# Designing a minibinder against a Xylariales MYND-type protein

The site on this MYND-type domain-containing protein from Xylariales poses a problem of mixed chemistry. It consists mostly of loops, where arginines and acidic residues lie among aromatic and aliphatic side chains, so a binder meets both charges and hydrophobic surface at close quarters.

Target sequence, possibly one domain of the protein: MALEAKPQSFQDREFFPSFRDCPHERLWDDRYFVDTDDTSATNRKHWCLLGEIIEANTIVRPRIVAKDFRGDQFVIAFYPDDPNDMPRLLKNFKIGNTITIFYALIHPFLDGTIGVRVEDSDEVLIIPLKLNDVVEMNKEVIKYIPGGNAQRKCHGCDIDKEDLNKCGGCTLFHYCNKDCQTKAWNEKDHKKFCKVLKEKSVRDMHFLNYETYECSITFT

Starting minibinder, 66 residues: SKLFKFLEKIKKRAGDDFEELIDLLEFLKSNGDGKNNEKIIKKAIQRFIESLEEDIKVLLQYLAKE

Here is the predicted structure of the unmutated complex.
Amino acid sequence: MALEAKPQSFQDREFFPSFRDCPHERLWDDRYFVDTDDTSATNRKHWCLLGEIIEANTIVRPRIVAKDFRGDQFVIAFYPDDPNDMPRLLKNFKIGNTITIFYALIHPFLDGTIGVRVEDSDEVLIIPLKLNDVVEMNKEVIKYIPGGNAQRKCHGCDIDKEDLNKCGGCTLFHYCNKDCQTKAWNEKDHKKFCKVLKEKSVRDMHFLNYETYECSITFT
Amino acid sequence: SKLFKFLEKIKKRAGDDFEELIDLLEFLKSNGDGKNNEKIIKKAIQRFIESLEEDIKVLLQYLAKE
Repeated sequence: MALEAKPQSFQDREFFPSFRDCPHERLWDDRYFVDTDDTSATNRKHWCLLGEIIEANTIVRPRIVAKDFRGDQFVIAFYPDDPNDMPRLLKNFKIGNTITIFYALIHPFLDGTIGVRVEDSDEVLIIPLKLNDVVEMNKEVIKYIPGGNAQRKCHGCDIDKEDLNKCGGCTLFHYCNKDCQTKAWNEKDHKKFCKVLKEKSVRDMHFLNYETYECSITFT
Repeated sequence: SKLFKFLEKIKKRAGDDFEELIDLLEFLKSNGDGKNNEKIIKKAIQRFIESLEEDIKVLLQYLAKE
């Protein structure tokens, strides 16, 4: 059995702050940055802002209004270094989806609004689920994927066993047999979550070590 | 080099601030309310100048450390 990393809770506010608790673009923030001997700072840890998209358009520039878990609204506008990253993001650029913005900074826009200006678009992922469903998906991953050498738990019947079958789609959940797979599908929302968890980027968000920054997470 | 990457970050930020200003001017041109638009534009230019002043301050702090 391969040793598994422990999945991260998306409700841990150290790593998943509300919009208002994100660092400000031009202010030093000891929570997230380490001072170096040169004039550049480096990240201390990973952090990610989650928002449910409530408005999206691409008229002049890709622009979103999103709402965080507190209900606070914020603008997201995209100024990418490489426009070739944008087709991936635009695929899921829809009201009701969840945008994830790693290393989000509070930016005061020139029109007086406050939001996030995205310049590194490969640090952003849009998940085709409502924010509440992203949180519920994360809770299921945490409940059934214990990390370390702990026995696997059947997603259908909750029995701990060594000889469980792995889901061929998402590769994260396990089950005793086809009946348990059907039970998880119908009663644990596995159908909805499996489709999303097939994406490596979504799995990477769960198993990233948020405490320790070595390099930025990037999505392809 | 670290110096080149530092300068490129400042250039990118200032350039994106300018692109924000242009986007706002384009929007207001299309949705013309002349008197209110002039007030909005003047405030945006003031904010843009303040952002440039912060970038200059960062550059001056860099020179002072050398």

None of these binders has been made or assayed, and all structures and binding effects are computed. Each round alters the working design, the best so far, which changes only where stated. Substituted residues belong to the binder, and the residues they contact belong to the target.

## Around the target's Leu110 loop and Arg26

Round 1 makes D17T and R47N. Asp17, on the first helix, forms a salt bridge with Arg117, while Arg47, on the second, rests on Leu110 and hydrogen-bonds to its backbone. The pair is predicted to be very harmful. Thr17 trades the bridge for contact with Leu110. Asn47 keeps the hydrogen bond but loses the packing, perhaps because it is too short.

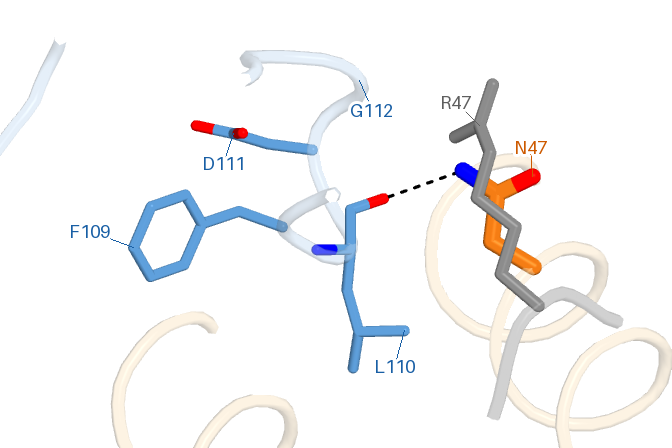
R47N beside target Phe109 to Gly112, with the old side chain gray, the new orange and the target blue. The close-ups each come from a single predicted structure, whose polar contacts are dashed; the description keeps to bonds found in a majority of the models.

Round 2 combines R13E, R47K and D55W. Arg13 lies against the like-charged Arg26, Asp55 pairs with that arginine, and Arg47 holds Leu110. The modelled interaction gets much weaker. Glu13 only grazes Arg26, Trp55 finds no steady partner, and Lys47 packs without the hydrogen bond. Either lost polar contact could be responsible.

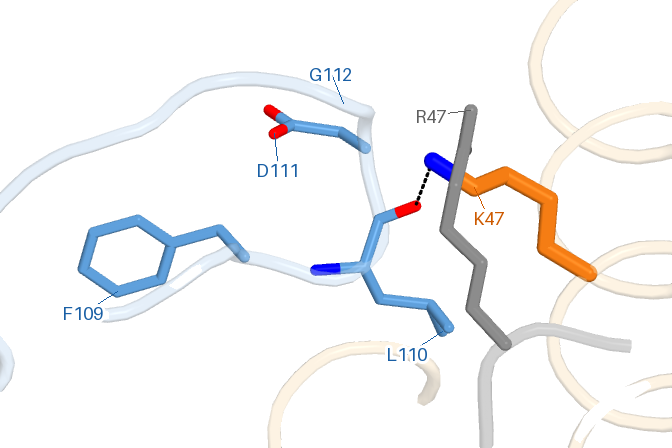
R47K beside target Phe109 to Gly112.

In round 3, E19L replaces a glutamate that pairs with Arg61 and touches Tyr79, and L21T replaces a leucine lying on Leu110. Predicted binding falls sharply. Leu19 keeps only Tyr79, Thr21 scarcely reaches Leu110, and the binder's Phe48 loses Leu110 too. Thinner hydrophobic cover there may explain the loss.

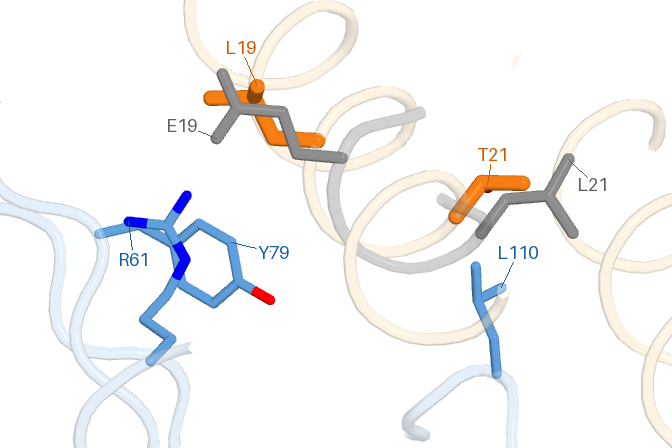
E19L and L21T with target Arg61, Tyr79 and Leu110.

Round 4 tries L21F, E54D and D55N, changing that same leucine and both second-helix acids that meet Arg26. The set is predicted to be strongly harmful. Phe21 still touches Leu110, but the shorter Asp54 and neutral Asn55 both let go of Arg26, a plausible cause.

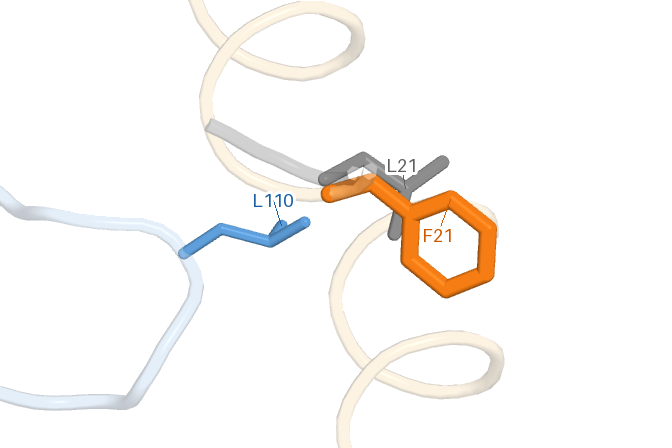
L21F against target Leu110.

## The first helix and target Asp38, Asp81 and Arg117

Round 5 brings F6L, K12Q and F48W. Phe6 touches Thr39 and Phe48 touches Leu110. Lys12 pairs with Asp81, contacts Glu119 and hydrogen-bonds to the Tyr79 backbone. Together the substitutions are predicted to be harmless, though no better. Trp48 stays on Leu110, while Leu6 and Gln12 lose steady contact. Those contacts may be dispensable, or offset as the binder's Asp16 and Glu19 take over from Asp17 in pairing with Arg117.

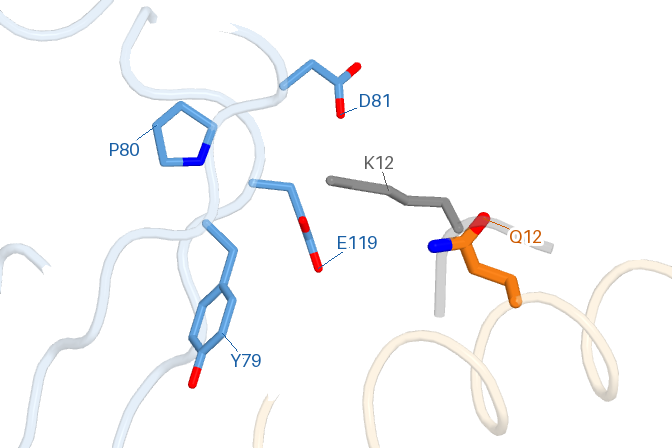
K12Q with target Tyr79, Pro80, Asp81 and Glu119.

Round 6 pairs A14I, at a position without steady target contact, with D17T, at the Arg117 salt bridge. The modelled interaction gets stronger, and this becomes the working design. Ile14 remains off the interface. Thr17 hydrogen-bonds to Arg117 and packs against Leu110, a double role suited to its hydroxyl and methyl groups. Either substitution could supply the gain, but the result casts suspicion on R47N in round 1.

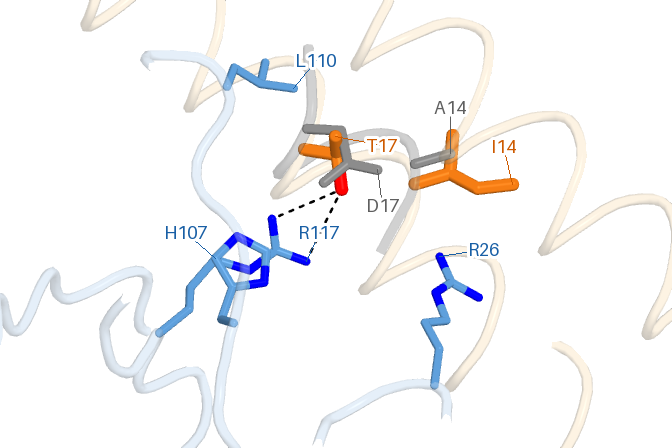
D17T and A14I with target Arg26, His107, Leu110 and Arg117.

Round 7 introduces K2R and K9P. Lys2 now pairs with Asp38, and Lys9 has no steady partner. A large drop in predicted binding follows. Arg2 hardly meets Asp38, and the binder's Lys12 loses Asp81 and Tyr79. Pro9 touches nothing but, lacking a backbone NH, may distort the helix.

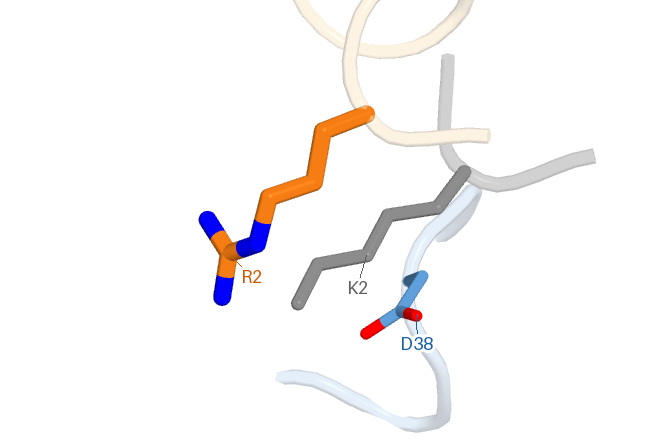
K2R near target Asp38, with the old binder laid onto the new pose.

## The groove beside target Leu110

Round 8 makes T17V and E20D. Thr17 spans Leu110 and Arg117. Glu20 pairs with Arg117, hydrogen-bonds to His107 and lies against Tyr79, Phe109 and Leu110. The pair is predicted to be severely harmful. No reliable pose emerges, so new contacts are unknown. Valine lacks the hydroxyl, and aspartate may be too short for this network.

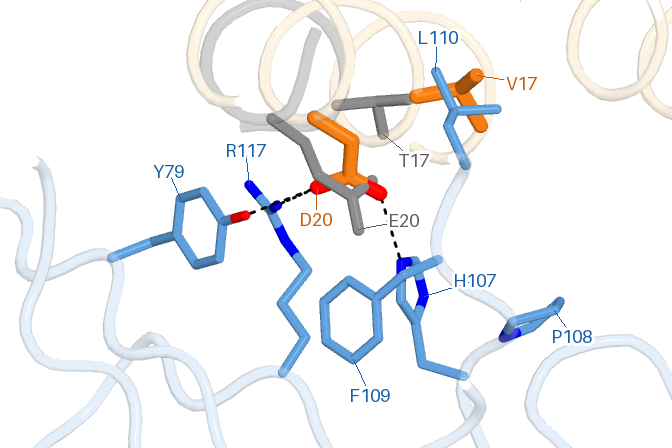
E20D and T17V with target Tyr79, His107 to Leu110, and Arg117.

In round 9, T17P, L21N and A44N replace three residues that touch Leu110, with Thr17 also bonding to Arg117. The modelled interaction weakens greatly, and the binder cannot be placed with confidence. A mid-helix proline and polar amides beside a leucine are both plausible causes.

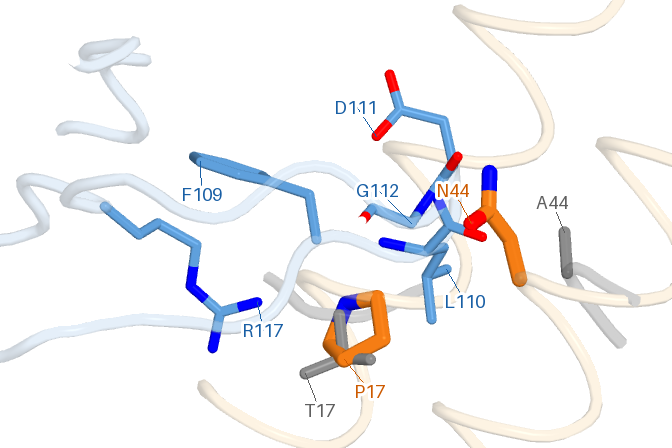
T17P and A44N, laid onto the earlier pose, with target Phe109 to Gly112 and Arg117.

Round 10 applies T17I, E20V and R47V to the residues bonding with Arg117, His107 and the Leu110 backbone. Predicted binding is again far weaker, and the pose is uncertain. None of these side chains can hydrogen-bond, which suggests that hydrophobicity alone is insufficient here.

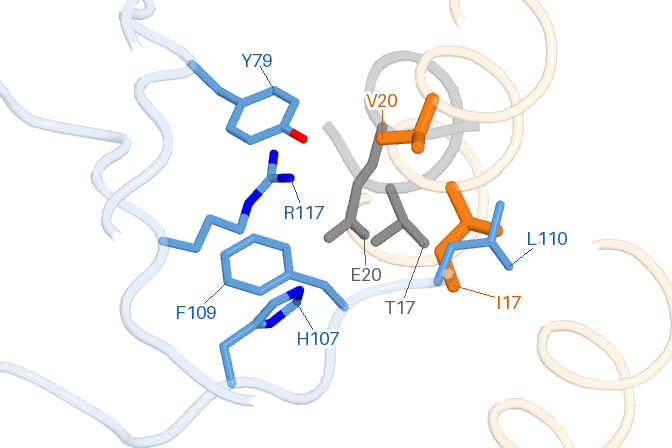
E20V and T17I with target Tyr79, His107, Phe109, Leu110 and Arg117.

Round 11 combines E19Q, A44Q and R47K. Glu19 meets Arg61 and Tyr79, while Ala44 and Arg47 flank Leu110. The prediction is one of substantial harm. The binder shifts, Gln19 only brushes Arg61 and Arg117, and Gln44 and Lys47 nearly lose Leu110. Extra bulk at 44 or the missing hydrogen bond at 47 may unseat the loop.

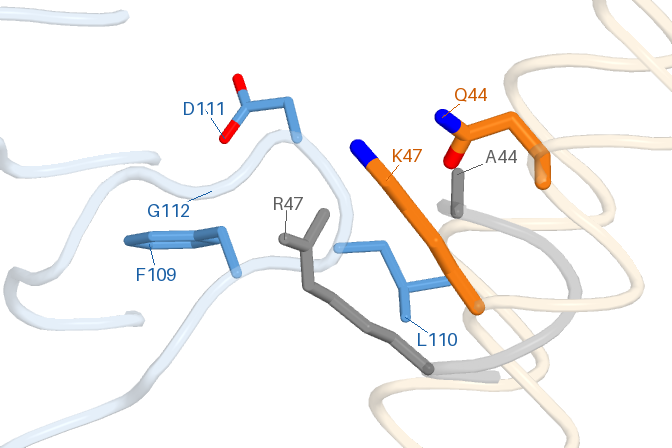
R47K and A44Q beside target Phe109 to Gly112.

Round 12 tests E26D and F48L. The binder's Glu26 has no steady partner, and Phe48 rests on Leu110. The modelled interaction is essentially unchanged. Asp26 stays clear of the target and Leu48 makes only glancing contact, so the ring at 48 seems optional.

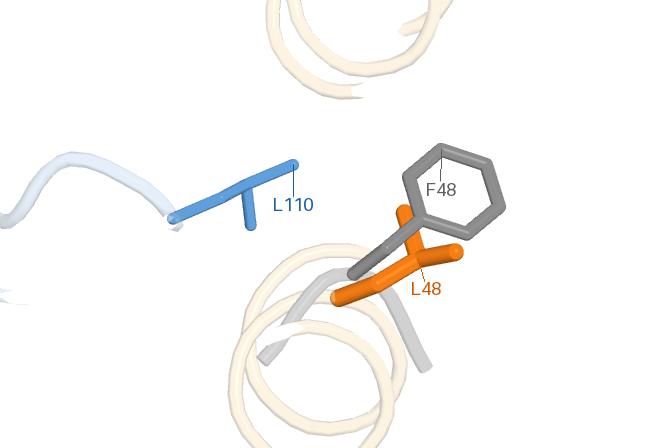
F48L near target Leu110.

## Target Tyr79 and the surrounding charges

Round 13 makes D23L and D55N. Asp23 pairs with Arg61 and hydrogen-bonds to Tyr79, and Asp55 pairs with Arg26. The combination is predicted to be very harmful. Neither replacement holds a steady contact, probably because neither can complement an arginine's charge.

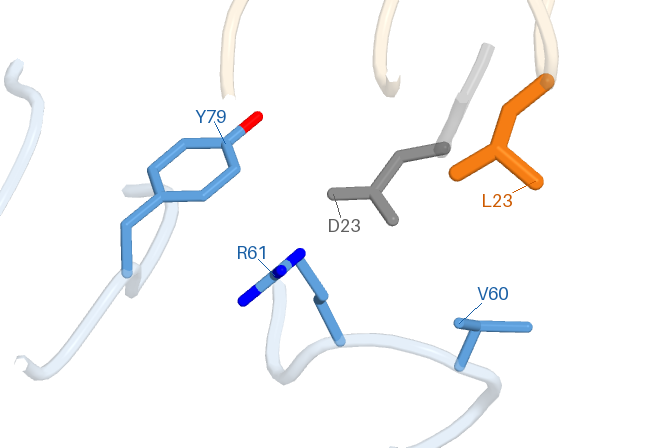
D23L with target Val60, Arg61 and Tyr79.

Round 14 brings D16N, E19L and L52V. Asp16 touches Tyr79 and the like-charged Glu119, Glu19 meets Arg61 and Tyr79, and Leu52 lies off the interface. The set is predicted to be helpful and becomes the working design. Asn16 hydrogen-bonds to Glu119, plausibly turning repulsion into attraction. Leu19 keeps Tyr79 without the salt bridge, and Val52 makes no steady contact. No substitution is isolated, but L21T now looks the likelier problem in round 3.

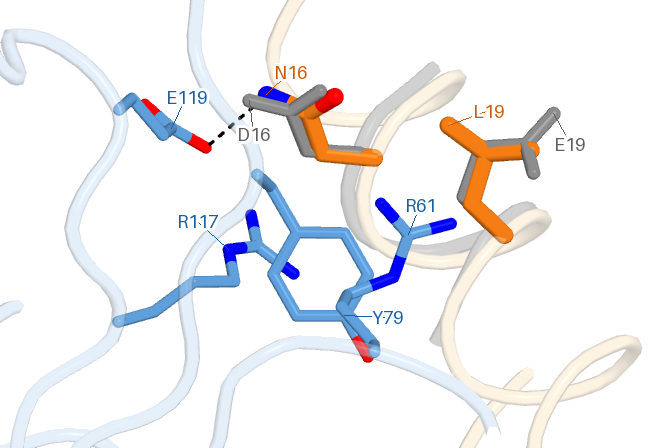
D16N and E19L with target Arg61, Tyr79, Arg117 and Glu119.

Round 15 tries R13E, F48I and Y62F. Arg13 sits near Arg26 and bonds through its backbone to Arg117, Phe48 touches Leu110, and Tyr62 touches Thr39. The modelled interaction gets far weaker. Ile48 and Phe62 keep their partners. Glu13 pairs with both arginines but approaches Glu25 and Glu119, and that repulsion may outweigh the bridges. The binder's Asn16, Thr17 and Leu21 also lose contacts.

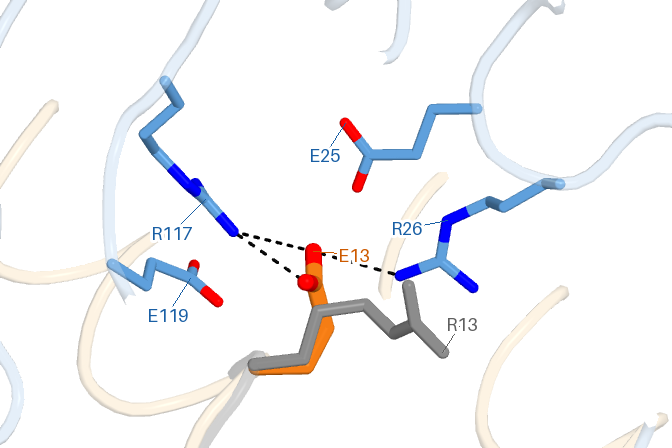
R13E among target Glu25, Arg26, Arg117 and Glu119.

Round 16 combines R13E, at the same position, with L19I and F27L. Leu19 lies on Tyr79, and Phe27 grazes Val60. These are predicted to be harmful, though less severely. Ile19 keeps Tyr79, Leu27 settles on Val60, and Glu13 again meets both arginines and both glutamates. Every variant containing R13E fares worse, though it never appears alone and its contacts differ in round 2.

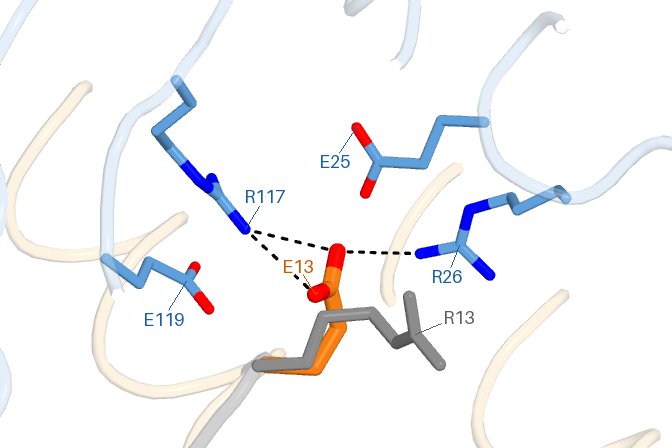
R13E with target Glu25, Arg26, Arg117 and Glu119.

## What the target wants

The best design comes from round 14 and carries A14I, D16N, D17T, E19L and L52V. Its interface is modelled with confidence, and it is predicted to bind better than the start.

Final sequence: SKLFKFLEKIKKRIGNTFLELIDLLEFLKSNGDGKNNEKIIKKAIQRFIESVEEDIKVLLQYLAKE

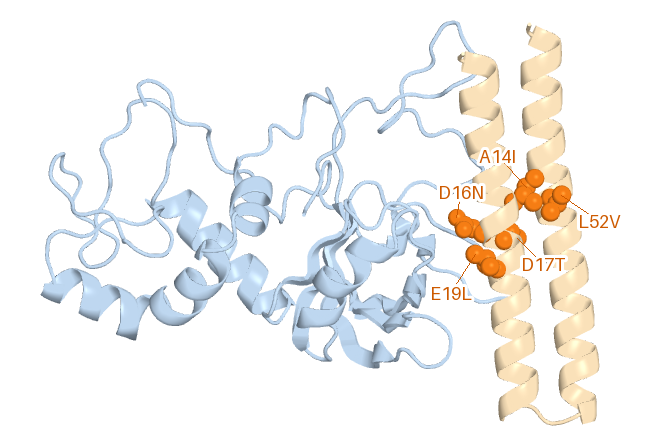
The final complex, with the target pale blue, the binder pale orange and changed side chains as orange spheres.

Since substitutions always come in groups, each preference is an inference. The predictions favor enclosing the target's Leu110 with binder Thr17, Leu21, a small Ala44 and Arg47, which also bonds to the loop backbone. Binder Glu20 appears central, reaching the target's His107 and Arg117. Acids at binder positions 23 and 55 suit the target's Arg61 and Arg26. A neutral amide at 16 suits the target's Glu119, and leucine at 19 can lie on its Tyr79. Position 48 accepts tryptophan or leucine.

The predictions disfavor proline in the first helix, polar residues at 21 or 44, shortening Glu20, replacing Arg47 and neutralizing Asp23 or Asp55. They also disfavor glutamate at 13, even where it adds salt bridges.